An aspartate on a loop, beside a largely hydrophobic patch of helix, marked the binding site on a PqqD family protein from an unclassified Paenibacillus. The binder was a nanobody, numbered here sequentially rather than by an antibody scheme. Every structure and binding effect below was computed, and none was measured.

Target sequence: MKNKINKHLIVYEEDEEIILLNLVDNKFFALDFISSIFWKQINLEKENKEIVDYISKQFEVTKEQVQKDLEIFLRDLKKSGVIITE

Starting nanobody: QVQLVESGGGLVQAGGSLRLSCAASRRTFRSIIMAWFRQAPGKEREFVAKIYRAYGVTTYGDSVKGRFTISRDNAEYLVYLQMDSLKPEDTAVYYCAASTSFLALISPEDYDYWGQGTQVTVSS

Predicted complex (target, then binder):
């Protein structure tokens, strides 16, 4: 399953943090260090399983834990309008 | 039911140290992020520190970087705030908070659960 990014975002990255400007509603959205890593994986158009495998290996966290966190992260992004269903 | 309880506040001289504890219910301790905020008289609540339940990542407010350390004891469902090199400006009520959102940052609105607060007073 691949995630669809809202094409009306402006993305700015500085010092391991990412700021998103959603042009549809003109709201700013900040991602800290760990959220920025999740975001970057989503932007690589990977399947969720591939994202989980990468993050699990990078941080030595179980795949089960990462899967739960990714689901929460994606839900939160959908609520903010960053990820869309078309 | 009470989900977060802070303790360890008190009076301390400038330059001293103090450790705050936050006892969490098992359910609340599994929150994505746990954090400390503080509120000085006449001011808004200010972000102090946060810690993710996983990943080994912590974040600090600019005014406390290098002096404060957040940590967690998973066996006892505790979150700590070790405060070193205390200044009179650190005088505040300190609140423990938790968020079910992966996107929680420095705004109090990002956090779902709050403790009652514990007073820290730093004398000059």
């Amino acid at each position: 399953m691949k995630n669809k990014i809202n094409k009306h975002l402006i993305v700015y990255e500085e010092d391991e943090e990412i700021i998103l400007l959603n042009l549809v509603d003109n709201k700013f959205f900040a991602l800290d260090f760990i959220s920025s890593i999740f975001w970057k994986q989503i932007n690589l158009e990977k399947e969720n399983k591939e994202i989980v495998d990468y993050i699990s290996k990078q941080f030595e966290v179980t795949k089960e834990q990462v899967q739960k966190d990714l689901e929460i992260f994606l839900r939160d992004l959908k609520k903010s309008g960053v990820i869309i269903t078309e | 039911q009470v989900q977060l309880v802070e303790s360890g506040g008190g009076l301390v001289q400038a330059g001293g140290s103090l450790r705050l504890s936050c006892a969490a219910s098992r359910r609340t301790f599994r929150s994505i992020i746990m954090a400390w905020f503080r509120q000085a008289p006449g001011k808004e609540r200010e972000f102090v520190a946060k810690i993710y339940r996983a990943y080994g990542v912590t974040t600090y407010g600019d005014s406390v970087k290098g002096r404060f350390t957040i940590s967690r004891d998973n066996a006892e469902y505790l979150v700590y705030l070790q405060m070193d090199s205390l200044k009179p400006e650190d005088t505040a009520v300190y609140y423990c908070a938790a968020s079910t959102s992966f996107l929680a940052l420095i705004s109090p609105e990002d956090y779902d659960y709050w403790g009652q607060g514990t007073q820290v007073t730093v004398s000059s």

At the start, the binder's K50 and Y52 in CDR2 met that aspartate, target D32. Binder Y55 and the CDR3 residues F102 and L103 lay against the helices. All mutations were in the binder, and each variant was compared with the working design, the best up to that point.

## Variant 1: S101R

S101, in CDR3, hydrogen-bonded to target D76. Against the working design, S101R was predicted to be equivalent, and it was not kept. The arginine only packed against D76. Binder L103 gained a backbone hydrogen bond to D76 but left target L77, and binder F102 lost its bond to target S35, so gains and losses may have cancelled.

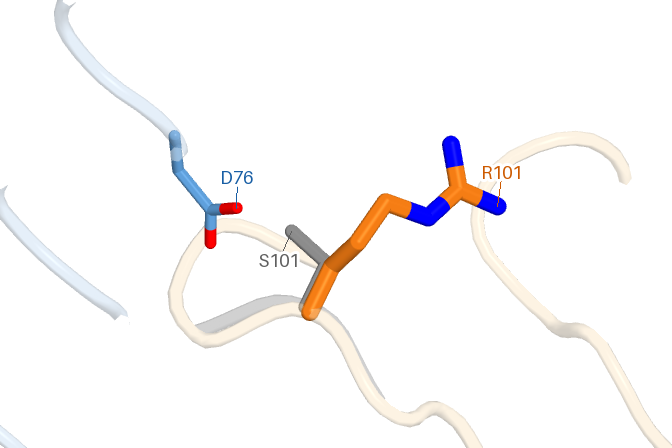
S101R beside target D76, with the old side chain gray, the new one orange and the target blue. Each close-up shows one of several predicted models, with close polar atoms joined by dashes; a bond that most other predictions lack is treated as absent in the text.

## Variant 2: Y52R, L103I, S107E

Y52 hydrogen-bonded to target D32 and packed on D32 and I34. L103 touched target F73, D76 and L77, while S107 had no steady partner. Together, the mutations made predicted binding stronger and entered the working design. R52 formed a salt bridge with D32 and a hydrogen bond to target S35, I103 traded L77 for F29, and E107 stayed free. Binder R53 lost its salt bridge to target D69. The new charge pair plausibly helped, though no mutation was tested alone.

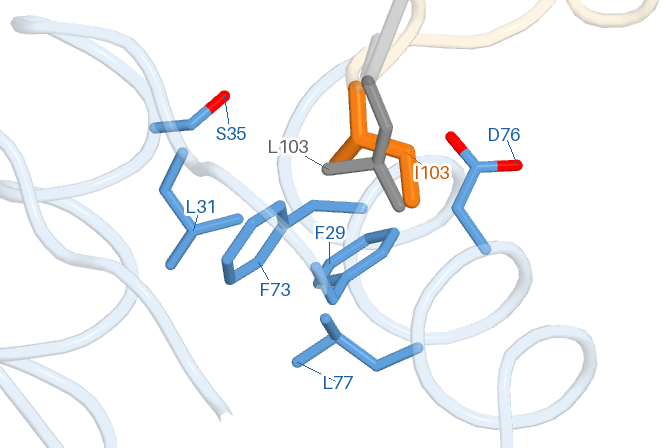
L103I among target F29, F73, D76 and L77.

## Variant 3: A54P, T100L, I103K, L105I

A54 had no steady contact, T100 grazed target I72 and R75, I103 lay on target F29, F73 and D76, and L105 touched target A30. For this variant, predicted affinity declined sharply. No reliable bound arrangement emerged. Placing lysine's charge between aromatic rings was one possible cause.

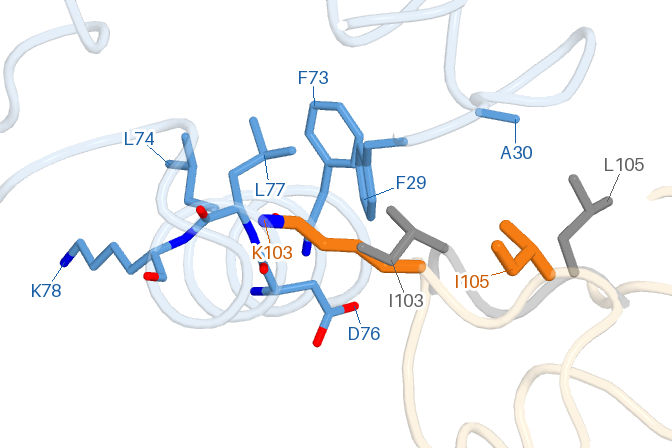
I103K and L105I laid onto the earlier design's pose, near target F29, A30, F73 and D76.

## Variant 4: R52K

R52 bridged to target D32, packed on I34 and hydrogen-bonded to S35. Against the working design, R52K was predicted to be far worse. Lysine kept all these contacts, although binder Y55 left target F38. The contacts did not explain so large a drop, but arginine's broad, flat guanidinium group may fit here better than an amine.

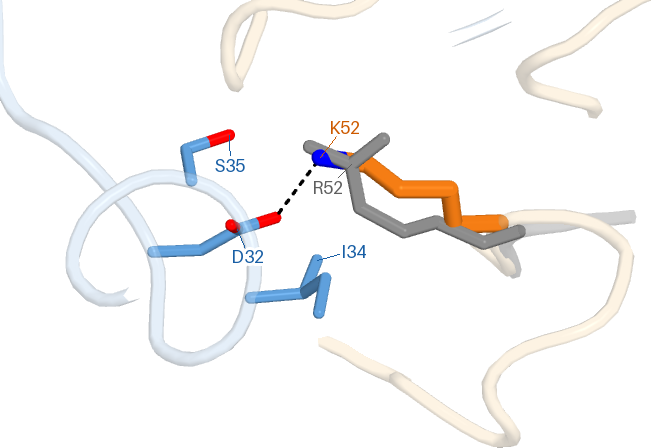
R52K with target D32, I34 and S35.

## Variant 5: F102Y

F102 packed on target I34, S35, F38, D69 and F73, and its backbone bonded to D76. F102Y made predicted binding weaker. Tyrosine lost I34 and S35 and gained I72. Binder Y55 left F38, while binder R53 regained D69. The added hydroxyl probably shifted the ring within a snug, mostly nonpolar pocket.

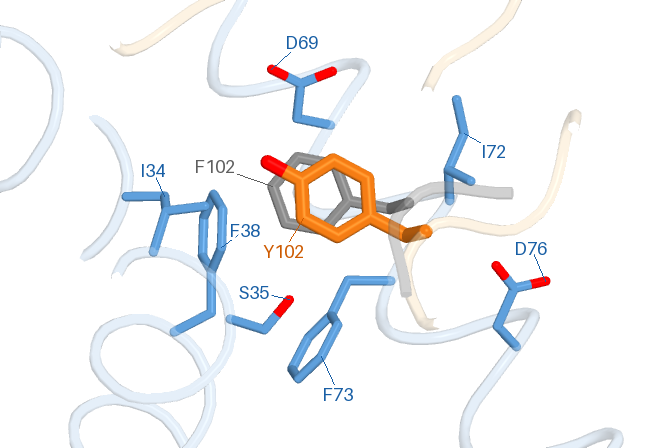
F102Y among target I34, S35, F38, I72 and F73.

## Variant 6: A54V

A54, in CDR2, made no lasting contact. For the A54V variant, predicted affinity improved, and valine joined the working design. It packed on target V61 and Q65, apparently covering surface that alanine was too short to hold.

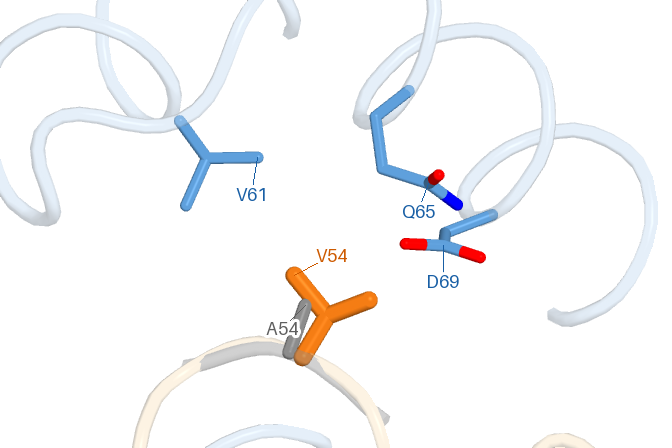
A54V beside target V61 and Q65.

## Variant 7: R30K

R30, in CDR1, sat near the like charge of target K68. Against the working design, R30K was predicted to be equivalent, and arginine stayed. Lysine had no steady partner, suggesting that the nearby charge had cost little.

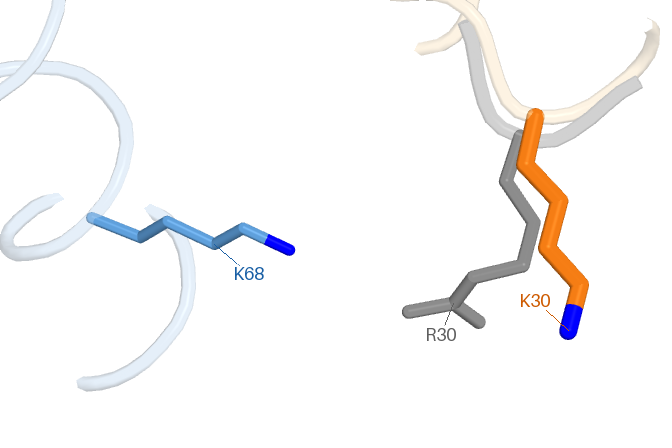
R30K near target K68.

## Variant 8: R30G, R52W, S101P, F102W

R30 lay near target K68, R52 bridged to target D32, S101 bonded to target D76, and F102 filled the pocket by target F38 and F73. The set made predicted binding much weaker. W52 offered D32 a hydrogen bond but no charge, P101 only brushed D76, and G30 grazed target Q65 and K68. W102 kept the pocket contacts. The lost salt bridge was a likely contributor, though it was not isolated.

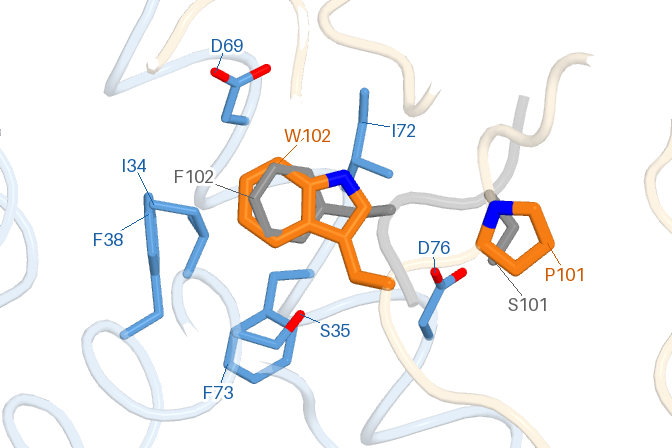
F102W and S101P with target F38, F73 and D76.

## Variant 9: V57F, F102L, I103M

V57 touched target I34, F102 occupied its pocket, and I103 lay on target F29, L31, F73 and D76. For this variant, predicted affinity fell steeply. F57 added target D32 and F33, and M103 added L77, but L102 no longer packed on I34, S35 or F38. Extra contact at the edges seemingly could not offset an underfilled pocket.

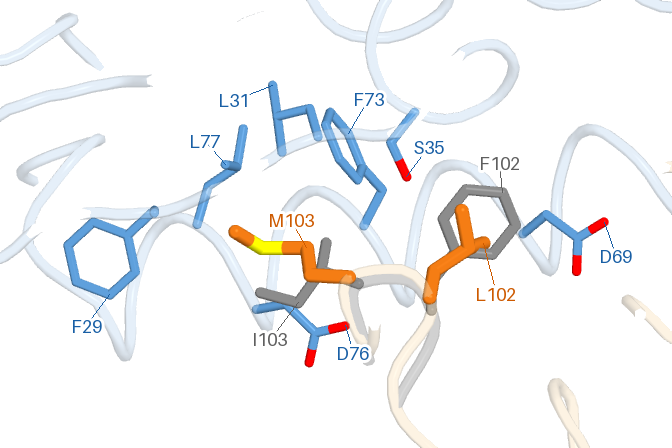
F102L and I103M among target F29, L31, F73 and L77.

## Variant 10: S101K, F102Y, I103T, L105G

In CDR3, S101 bonded to target D76, F102 and I103 shared target F73, and L105 touched target A30. Against the working design, the combination was predicted to be far worse. K101 barely reached the target and G105 lost contact. Y102 shifted as before, and T103 left target F29 and L31. Tyrosine had been unfavorable alone, and a small polar residue at 103 may have deepened the loss.

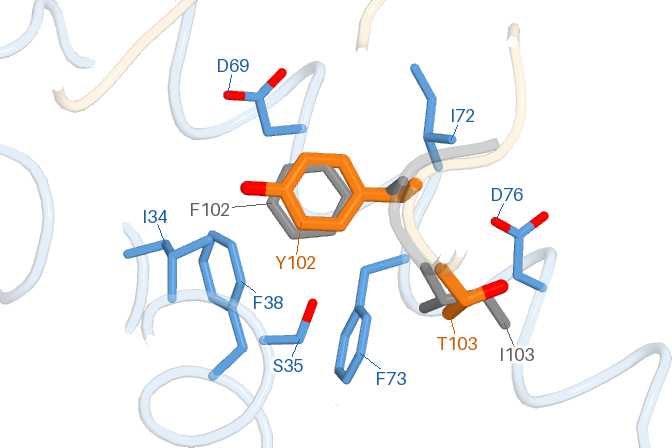
F102Y and I103T near target F38, F73 and D76.

## Variant 11: Y55K

Y55, in CDR2, packed on target I34, F38, F59, V61 and D69, and hydrogen-bonded to D69. Y55K made predicted binding much weaker. The complex could not be modelled with confidence. Although lysine might pair with an aspartate, it presumably could not replace a ring among so many hydrophobic neighbors.

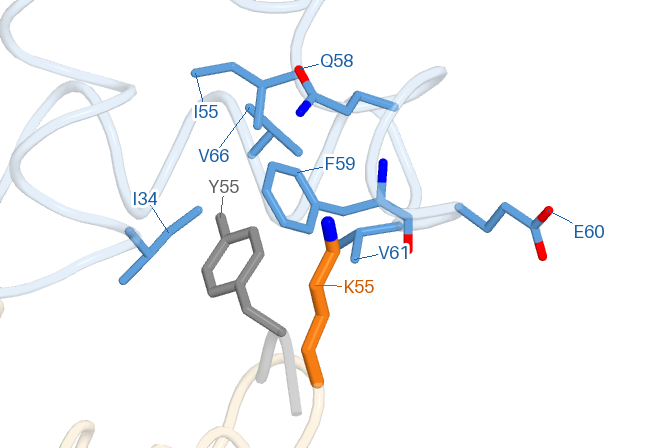
Y55K laid onto the earlier design's pose, near target I34, F59 and V61.

## Variant 12: R53S, V54H, T100M, F102P

R53 grazed target Q65, V54 packed on target V61 and Q65, T100 brushed target I72, and F102 sat in its pocket. For this variant, predicted affinity dropped heavily. P102 touched only I72 and F73, and lacked the backbone NH to bond with target D76. H54 lost V61, while S53 and M100 offered little. Binder K50 switched its salt bridge from target D32 to E17. The vacated pocket was a likely part of the cost.

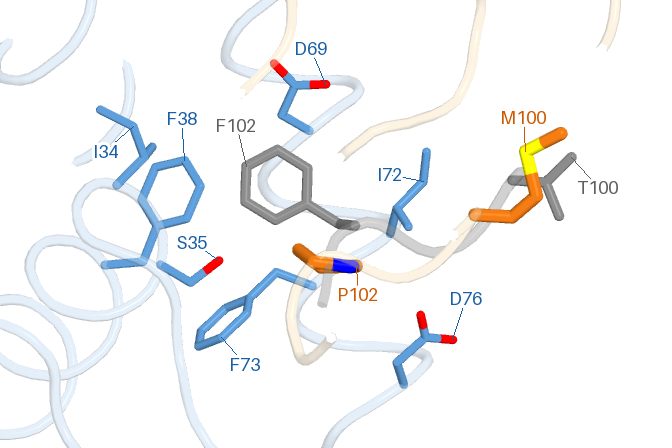
F102P and T100M near target I72, F73 and D76.

## Variant 13: R30G, K50E, V54L, V57A

R30 was near target K68, K50 bridged to target D32, V54 touched target V61 and Q65, and V57 touched target I34. Against the working design, these mutations were predicted to be far worse. L54 and A57 kept their partners and G30 had none, but E50 put a negative charge beside D32. That repulsion was the most plausible cause, though untested alone.

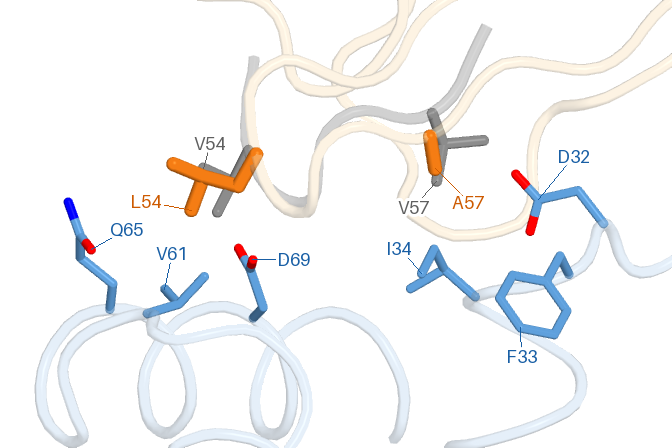
V54L and V57A with target I34, V61 and Q65.

## Variant 14: S101T

S101 still hydrogen-bonded to target D76. S101T made predicted binding weaker. Threonine lost the bond and only grazed target I72, R75 and D76. Arginine had given up the same bond without penalty, so threonine's branching near the backbone may have suited the loop poorly.

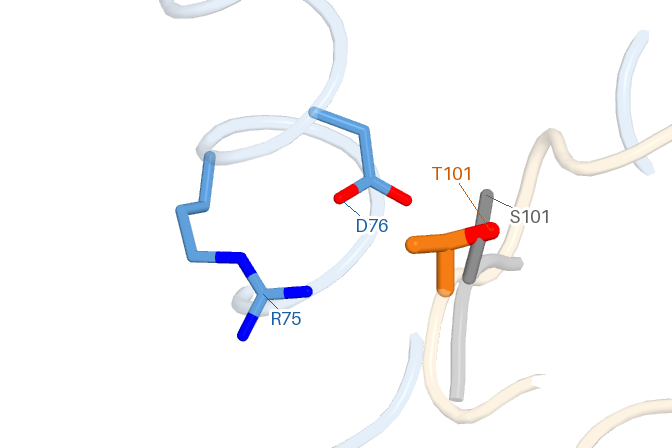
S101T beside target R75 and D76.

## Variant 15: R53A, Y55W, F102S, I103R

R53 brushed target Q65. Y55 and F102 both packed on target I34 and F38, and I103 lay on target F29, L31 and F73. For this variant, predicted affinity declined greatly. No dependable pose was found. Changing both rings while charging position 103 probably disrupted the hydrophobic center.

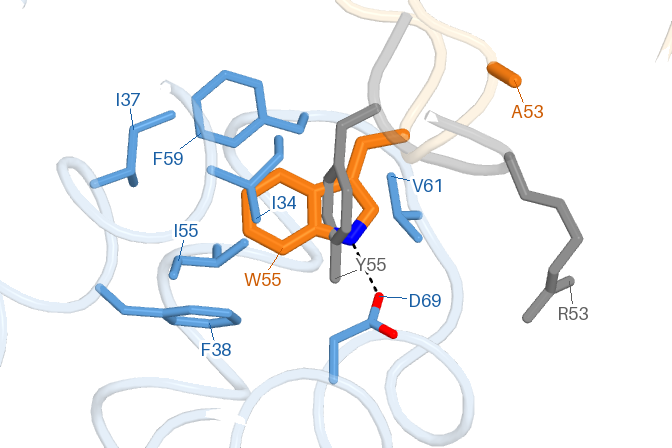
Y55W and R53A laid onto the earlier design's pose, near target I34, F38, F59 and D69.

## Variant 16: S31P, T100D, S101R, L105G

S31 had no steady partner, T100 grazed target I72, S101 bonded to target D76, and L105 touched target A30. Against the working design, the set was predicted to be better, and all four were kept. P31 and G105 had no steady contacts, D100 and R101 touched only lightly, and binder V57 gained target D32. These contacts did not explain the gain, which may have come from loop shape.

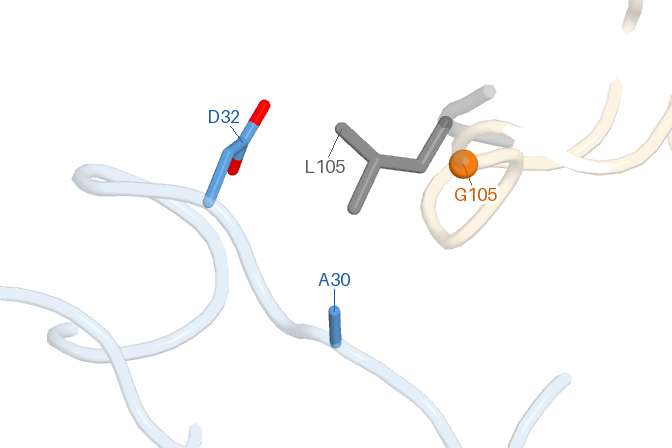
L105G near target A30 and D32.

## Variant 17: T28P

T28, in CDR1, had no steady contact with the target. T28P made predicted binding no different and was not kept. Proline was also clear of the interface, which probably explained the tolerance.

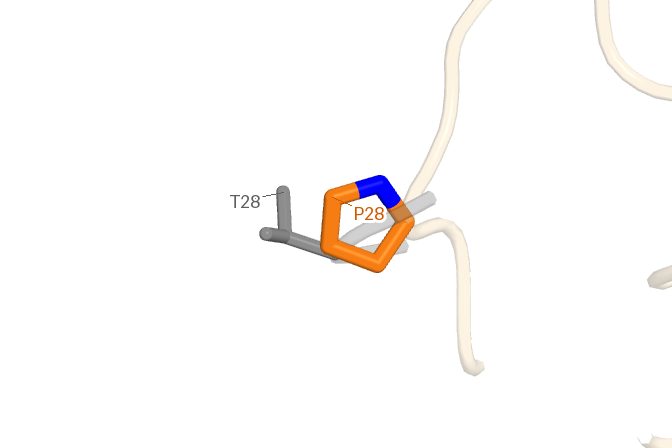
T28P, with no target residue close enough to draw.

## Variant 18: V54N, Y55E, F102Y

V54 packed on target V61 and Q65, while Y55 and F102 shared target I34, F38 and D69. For this variant, predicted affinity fell sharply. The bound pose was uncertain. Glutamate at 55 would remove a ring and bring a like charge toward D69, perhaps compounding the cost of tyrosine at 102.

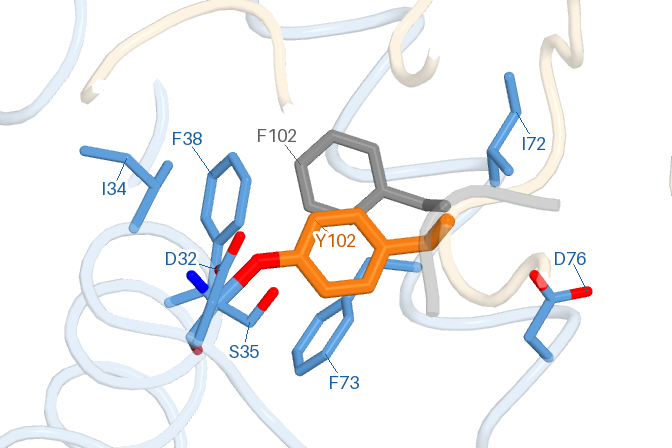
F102Y among target I34, S35, F38 and F73.

## What the predictions favor

Variant 16 was the best design overall, with a confidently modelled interface and far stronger predicted binding than the start. It carried S31P, Y52R, A54V, T100D, S101R, L103I, L105G and S107E.

Final nanobody: QVQLVESGGGLVQAGGSLRLSCAASRRTFRPIIMAWFRQAPGKEREFVAKIRRVYGVTTYGDSVKGRFTISRDNAEYLVYLQMDSLKPEDTAVYYCAASDRFIAGIEPEDYDYWGQGTQVTVSS

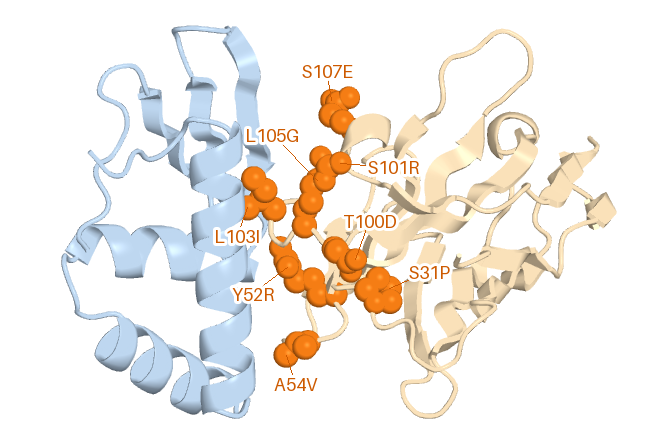
The final complex, with the target pale blue, the binder pale orange and the side chains changed from the start as orange spheres.

The predictions favored two aromatic anchors on the binder: tyrosine at 55, packed by target F38, F59 and V61 and bonded to D69, and phenylalanine at 102, among target I34, F38 and F73 with its backbone bonded to D76. Beside these, they favored valine at 54 against target V61 and a hydrophobic residue such as isoleucine at 103 against target F29, L31 and F73. Target D32 was best met by positive charge, from lysine at 50 and specifically arginine at 52.

The predictions argued against lysine at 52 or 55, threonine at 101 and even an added hydroxyl on the ring at 102. Less certainly, since these came only in combinations, they disfavored acids at 50 or 55, small side chains at 102, and polar or charged ones at 103.